# Side-chain changes in a minibinder against N-alpha-acetyltransferase 20

The target is N-alpha-acetyltransferase 20, the catalytic subunit of the NatB complex. Its site combines an aromatic surface, a strand with exposed backbone groups, and loops bearing polar and charged residues.

Target sequence: MTTLRPFTCDDLFKFNNVNFDPLTETYGLSFYTQYLAKWPEYFQLAESPSGQIMGYIMGKVEGHLDNWHGHVTALTVSPDYRRLGLAALLMSFLEDISEKKRAYFVDLFVRKSNQVAINMYTNLGYIIYRTILEYYSGDQDEDAYDMRKALSRDVNKKSVIPYTQPITMRELRRQMRHDH

Starting binder, 73 residues: GAEEQLQEILDFVKELPDEQLSIATLLAAAFSFANGGDDTFTHNVNDYVNDGDKKGLIKFVQKQLDKEKEANQ

The predicted pose of the binder on its target:
């Protein structure tokens, strides 16, 4: 059926039924060698039995002390394979790896107006932890929800107690620099 | 630098078929990693990709390119 496996350089070729090569020659090797050296398990591909790419998840583990957590950098399901279960499968994989890394929680950002995605993540056990002001750019900027799901290491569920004060992009970036 | 890379991403995205728009997320991740940035650019691009909103994606990348051009003046 659908299989999950680590993303490799060969997979860029599978995406590229079109002229992808000029940009991958510039960025691809540096991207793979540095990203995969840091988070080798966090880039996973969903593949059909015929070997077609159905979607992928990119993530990482980051933070310090009780802020050690898994993060969803990108989650994409191909339009040809848009099915309700595939996003949940990719998310479950990232959560399992984050458990093995002894993370306290997994977080992700979602556009405040994206009720479909918010409902999906809520059904997967995520809660809205906080609001990040003007995170998404467009004709009008839009806030993001920072959604979190506590993992088994967070025994007292401290990581998912909602934070009532919205934060700015400046505050978010400041927190991220301290976590490194 | 970053200005030239954003221009290349913009030009490439404009030529992408709608059914291959997911490639834009990979380019955004590579750009962010190469320029020491946080995930903000990648998250924005991935959101447009998941919505199938190529027009919005082009506007977003153009806006980032314009910001970079202003910073280089």
């Amino acid at each position: 059926m659908t299989t999950l496996r680590p993303f490799t350089c060969d997979d860029l070729f599978k995406f590229n039924n079109v002229n992808f090569d000029p940009l991958t020659e510039t960025y691809g090797l540096s991207f793979y060698t540095q990203y995969l050296a840091k988070w080798p398990e966090y880039f996973q591909l969903a593949e059909s039995p015929s070997g077609q790419i159905m979607g992928y998840i990119m993530g990482k583990v980051e933070g310090h002390l009780d802020n050690w957590h898994g993060h969803v950098t990108a989650l994409t399901v191909s339009p040809d394979y848009r099915r309700l279960g595939l996003a949940a499968l990719l998310m479950s994989f990232l959560e399992d790896i984050s458990e093995k890394k002894r993370a306290y929680f997994v977080d992700l950002f979602v556009r405040k107006s994206n009720q479909v995605a918010i409902n999906m993540y809520t059904n997967l056990g995520y809660i809205i932890y906080r609001t990040i002001l003007e995170y998404y750019s467009g004709d009008q900027d839009e806030d993001a929800y920072d959604m979190r799901k506590a993992l088994s290491r967070d025994v007292n569920k401290k990581s998912v107690i909602p934070y009532t004060q919205p934060i700015t992009m400046r505050e978010l970036r400041r927190q991220m620099r301290h976590d490194h | 630098g970053a200005e030239e890379q954003l221009q290349e991403i913009l030009d490439f995205v404009k030529e992408l078929p709608d059914e291959q728009l997911s490639i834009a997320t990979l380019l955004a991740a590579a750009f962010s990693f190469a320029n020491g940035g946080d995930d903000t650019f990648t998250h924005n691009v991935n959101d447009y990709v998941n919505d199938g909103d190529k027009k919005g994606l082009i506007k977003f990348v153009q806006k980032q390119l314009d910001k970079e051009k202003e910073a280089n003046q």

Binder helix 2 lies against the aromatic surface, while helix 3 meets target strand H71–T76 and the loop around target Y135. All structures and binding effects here are inferred by computation, not measured. Each mutant is built on and compared with the baseline, the best design so far, and its changes are kept only where stated.

## N50A

Binder N50, in helix 3, hydrogen-bonds to the backbone of target L75 and, through its own backbone, to target R82. Predicted affinity for N50A is compromised. The mutant has no reliable pose, but alanine's inability to form the side-chain bond is a plausible cause.

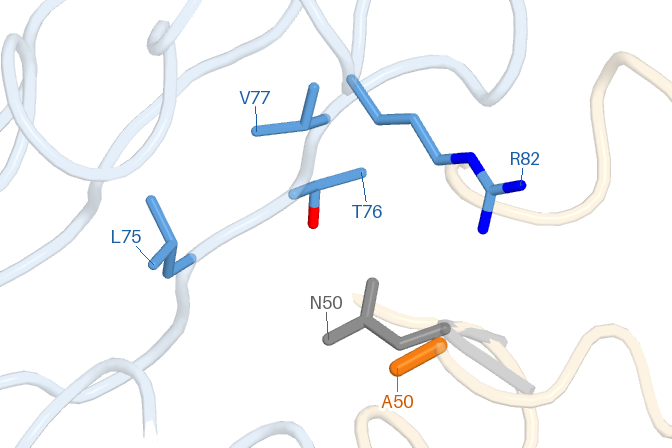
N50A near target L75, T76 and R82, with the old side chain gray, the new one orange and target residues blue. In every panel, a dashed line is a polar contact in that particular model; the text follows the consensus of the predictions, so the two can differ.

## A29I and A30N

In helix 2, A29 rests on target F31 and M58, and A30 on target Y27 and F31. Against the baseline, the mutant roughly ties on predicted affinity. Both positions keep their partners and I29 reaches target Y35, while binder Q5 leaves target Y27. The extra bulk appears tolerated without net benefit.

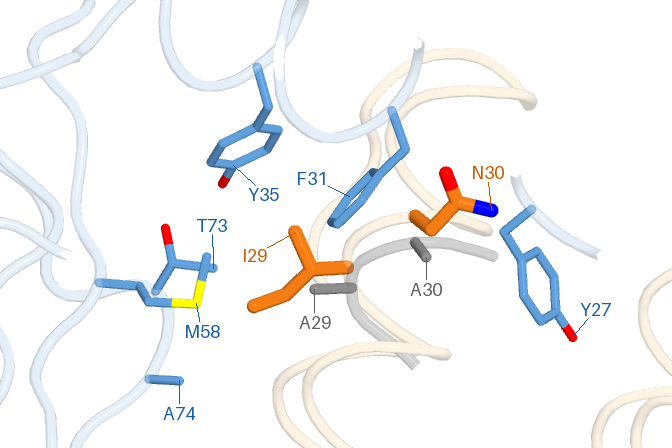
A29I and A30N near target Y27, F31, Y35 and M58.

## N46E

Binder N46, in helix 3, sits against target A74 and hydrogen-bonds to target T76 and the L75 backbone. With glutamate here, the binder is expected to bind far more loosely. No dependable pose emerges. Glutamate is longer, charged and lacks a donor group, so it probably suits the strand poorly.

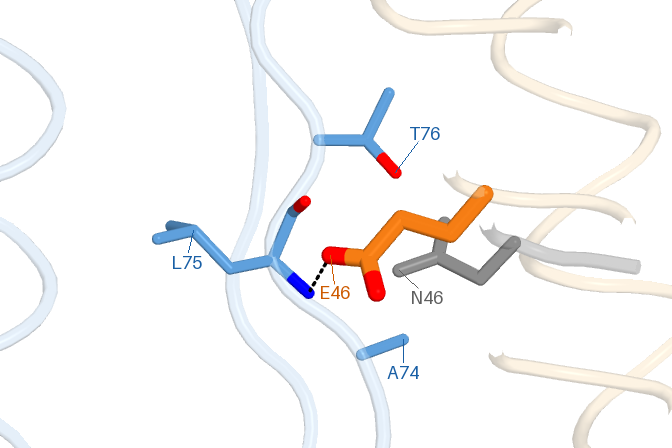
N46E beside target A74, L75 and T76.

## A34G

Binder A34, in helix 2, has no consistent target contact. Predicted affinity for A34G is improved, and the change is kept. Glycine also lacks a steady partner, so any effect is probably indirect. Binder T25 and L26 gain packing against target Y56 and F43, respectively, and N50 bonds to target T76. Contacts with target M169 and the V72 backbone are lost.

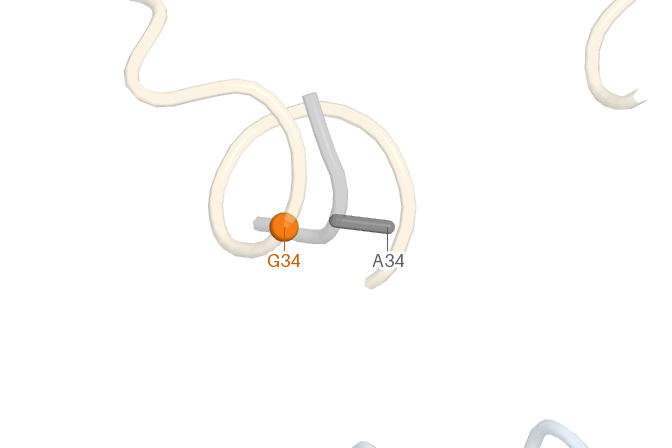
A34G, with no target residue close enough to draw.

## N50D

Binder N50 now bonds to target L75, T76 and R82. Against the baseline, N50D loses on computed affinity. Aspartate only grazes target L75 and R82, and the recently gained helix 2 packing disappears. Since the two side chains are similar in size, the amide's ability to donate hydrogen bonds likely matters.

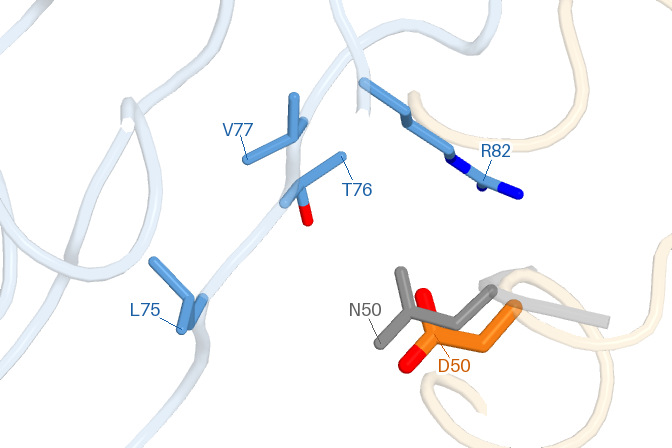
N50D near target L75, T76 and R82.

## F33V and H43F

Binder F33, in helix 2, contacts target Q34, Y35, K38 and W39. In helix 3, H43 bonds to target H71, Y135 and the T73 backbone, and lies against target F109. With both changes, binding is predicted to be much looser. The mutant cannot be placed confidently. Lost bulk at 33, lost polar bonds at 43, or both may be responsible.

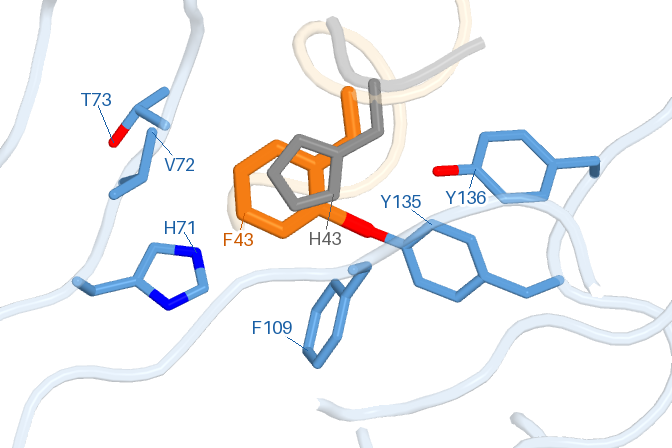
H43F among target H71, T73, F109 and Y135.

## E8Y and N46A

Binder E8, in helix 1, skims target L23, while N46 bonds to target L75 and T76. Predicted affinity for the pair is severely compromised. Y8 settles against target P22 and L23, but A46 scarcely reaches target A74. The lost strand bonds probably outweigh the new packing, although the changes are not separated.

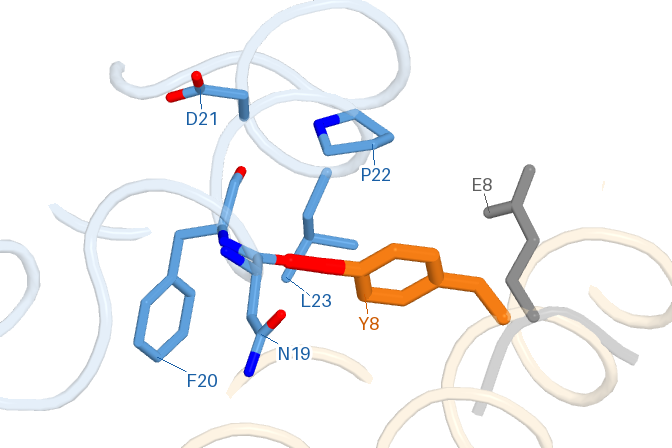
E8Y near target F20, P22 and L23.

## N46T

Binder N46 engages target A74, L75 and T76. Against the baseline, N46T loses on modelled affinity. Threonine still touches target A74 but makes neither hydrogen bond, suggesting that its shorter side chain cannot reach the amide's partners.

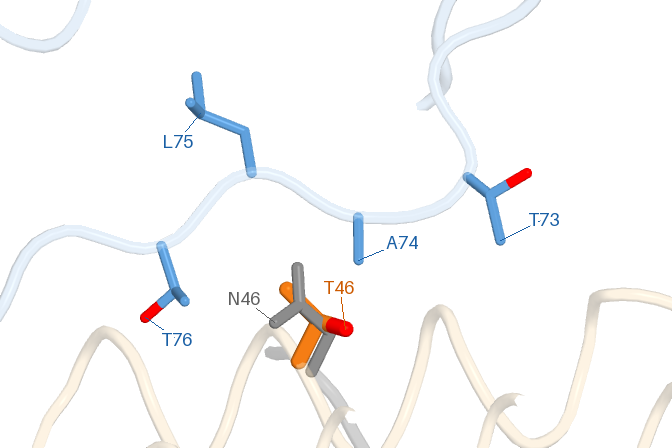
N46T beside target A74, L75 and T76.

## F33M

Binder F33 lies against target Q34, Y35, K38 and W39. With methionine in its place, the binder is expected to bind about as before. M33 touches the same residues, so hydrophobic bulk seems sufficient without a ring.

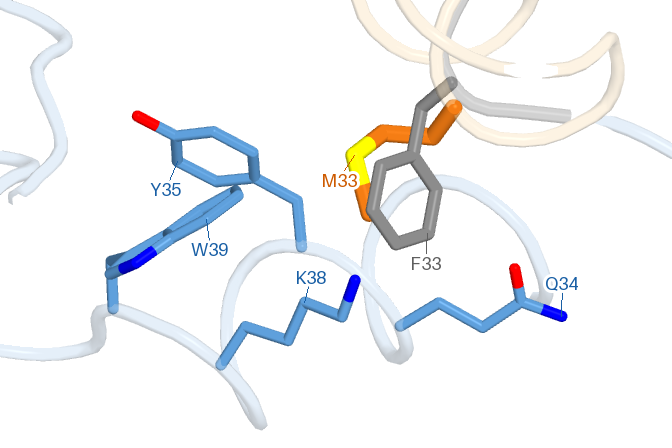
F33M among target Q34, Y35, K38 and W39.

## T40H

Binder T40, early in helix 3, rests on target Y135. Predicted affinity for T40H is greatly improved, and the change joins the baseline. Histidine keeps that packing, bonds to the Y135 backbone and reaches target M169. Its larger, polar ring probably helps by supplying both surface and a donor. Elsewhere, binder K63 bonds to target S137, while H43 loses its bond to the target T73 backbone.

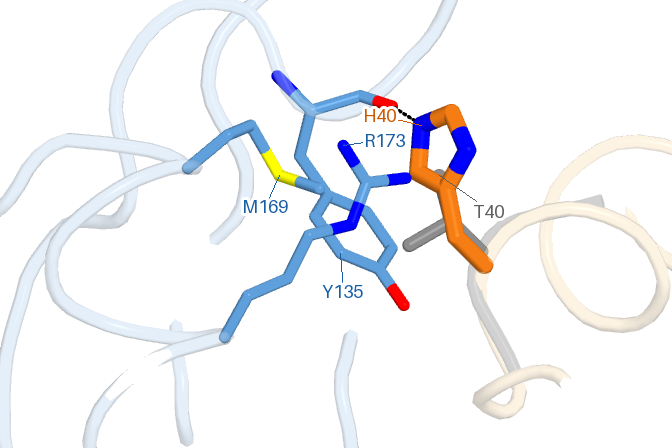
T40H near target Y135, M169 and R173.

## N46T

In this baseline, N46 still bonds to target L75 and T76. The threonine mutant falls behind on predicted affinity. T46 retains only its packing against target A74, and a new bond from binder D39 to target T73 apparently does not compensate.

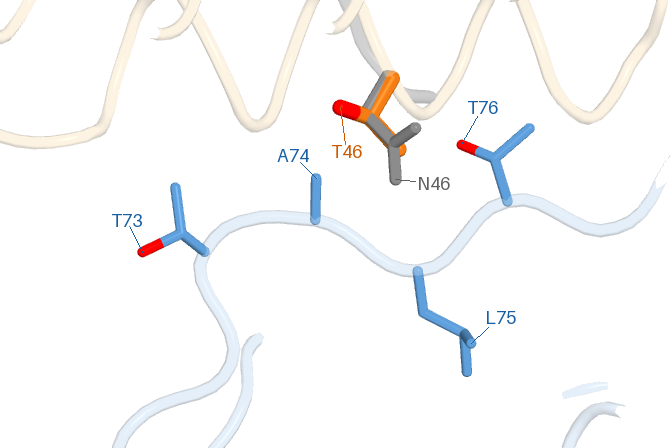
N46T alongside target T73 through T76.

## D39A and N50L

Binder D39, in helix 3, forms a salt bridge with target K60 and bonds to target H71, while N50 engages target L75, T76 and R82. With both replaced, the binder is predicted to bind far more loosely. No reliable pose results. Both changes remove polar groups, and their shares of the loss are unresolved.

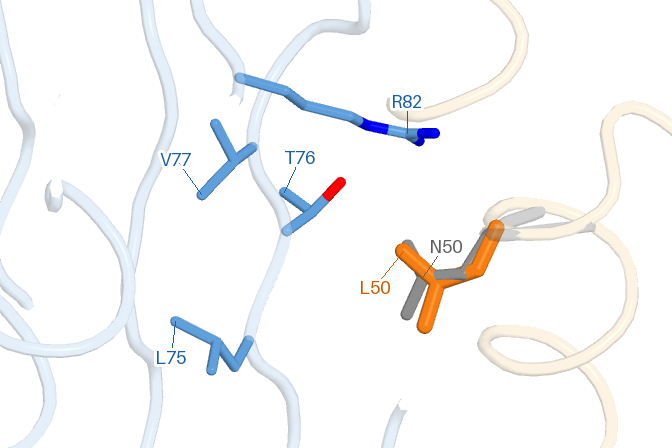
N50L near target L75, T76 and R82.

## L26P and D47A

Binder L26, in helix 2, contacts target F7, L12, F15, F43 and Y56. In helix 3, D47 pairs with target R111 and touches target Y136. Computed affinity for the mutant is improved, and both changes are kept.

P26 retains target F7, F43 and Y56, while binder I23 picks up target L12 and T25 bonds to target Y56. A47 keeps target Y136 but gives up the salt bridge, and binder D39 loses its bond to target H71. Proline may reseat the early part of helix 2, but neither change can be credited alone.

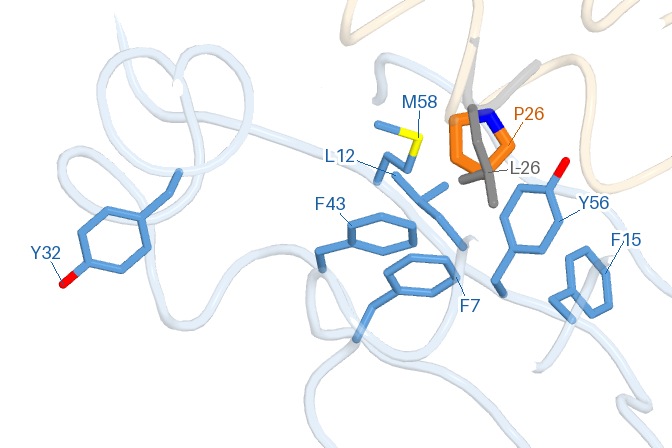
L26P among target F7, L12, F15, F43 and Y56.

## N46T

Binder N46 keeps its bonds to target L75 and T76 in the updated baseline. Against it, N46T loses on predicted affinity. Only packing against target A74 remains at this position, again implicating the amide, and binder T25 loses its bond to target Y56.

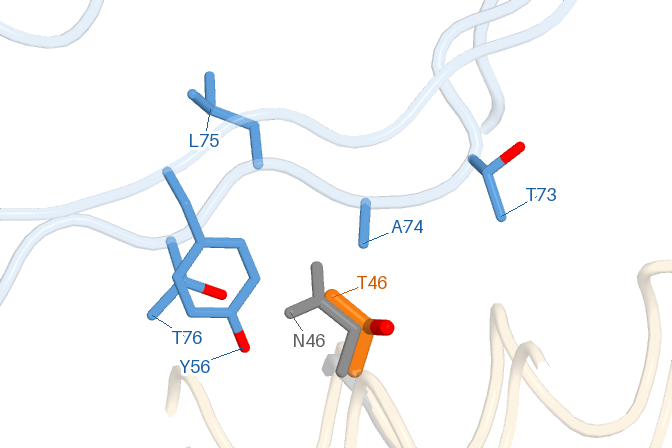
N46T with target Y56 and T73 through T76.

## Q5M and N46T

Binder Q5, in helix 1, lies against target Y27 and bonds to it through its own backbone, while N46 holds the target strand. With both changes, binding is expected to be looser. M5 contacts target Y27 and F31 without that bond, and T46 touches only target A74. The added packing seemingly fails to offset the cost of N46T.

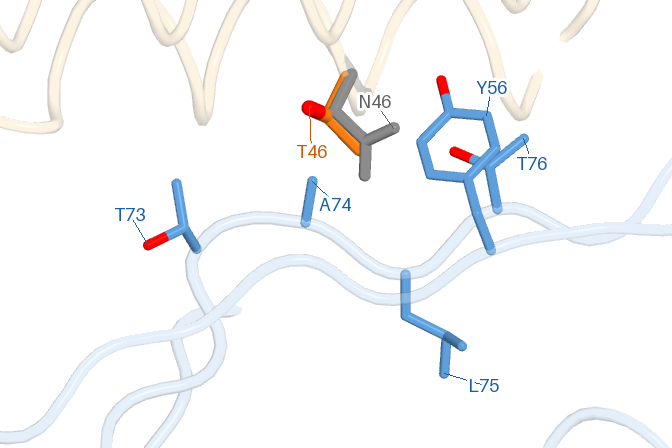
N46T near target Y56, A74, L75 and T76.

## D38R

Binder D38, in the loop before helix 3, forms a salt bridge with target R173. Predicted affinity for D38R is compromised. Arginine finds no lasting partner, consistent with an attractive pair giving way to like charges.

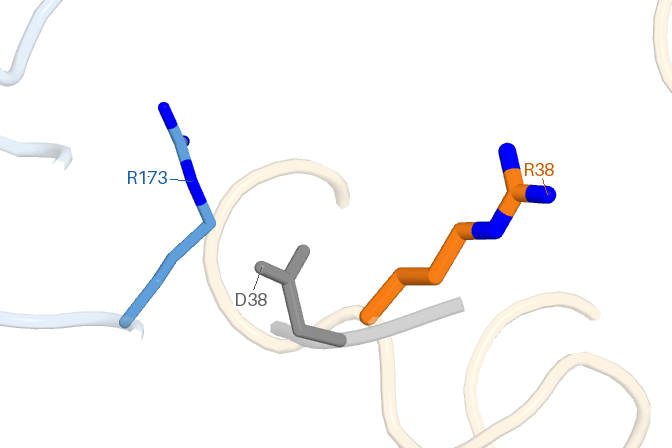
D38R near target R173.

## A47I and N50D

Binder A47 touches target Y136, and N50 bonds to target L75, T76 and R82. Against the baseline, the mutant loses heavily on predicted affinity. Its pose is uncertain. N50D is unfavorable alone on an earlier baseline, and branched isoleucine may add crowding.

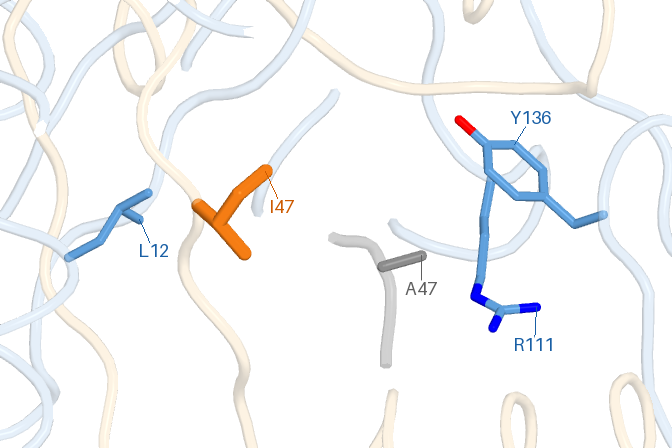
A47I laid onto the earlier design's pose, near target L12, R111 and Y136.

## V61I and Q64M

Binder V61 and Q64, in helix 4, make no persistent target contact. With both changes, the binder is predicted to bind much as before. Neither new side chain engages the target, which likely explains the tie.

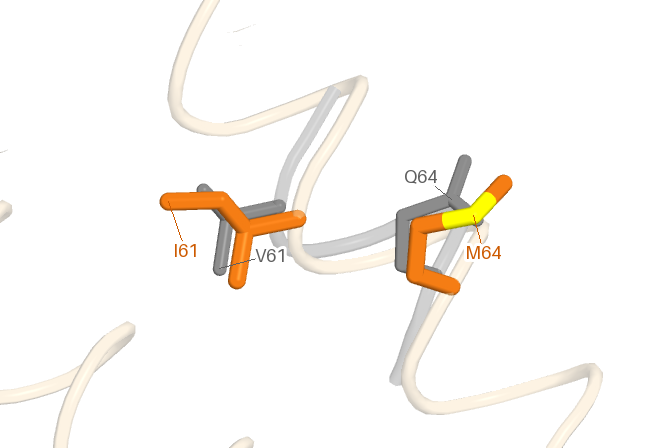
V61I and Q64M, with no target residue close enough to draw.

## The final design and what the target favors

The best design carries L26P, A34G, T40H and D47A, and is predicted to bind far more tightly than the start.

Final sequence: GAEEQLQEILDFVKELPDEQLSIATPLAAAFSFGNGGDDHFTHNVNAYVNDGDKKGLIKFVQKQLDKEKEANQ

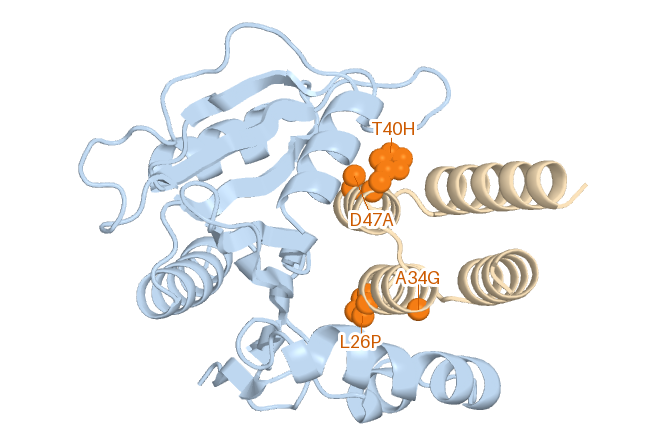
The final complex, with the target pale blue, the binder pale orange and side chains that differ from the start as orange spheres.

The predictions favor a polar helix 3 face matched to the target's backbone. Asparagines at binder positions 46 and 50 bond to target L75 and T76, and histidine at 40 both covers and bonds to target Y135. Binder H43 links target H71 and Y135, although it is never changed alone. Aspartate at 38 complements target R173, as D39 appears to do for target K60.

On helix 2, the predictions favor hydrophobic packing against the aromatic surface, with phenylalanine or methionine at 33 and glycine beside it at 34. Proline at 26 and alanine at 47 are supported only as a pair.

The predictions argue against replacing the amides at 46 or 50, reversing the charge at 38, or combining valine at 33 with phenylalanine at 43. The larger residues tried at 29 and 30, or at 61 and 64, bring no computed gain.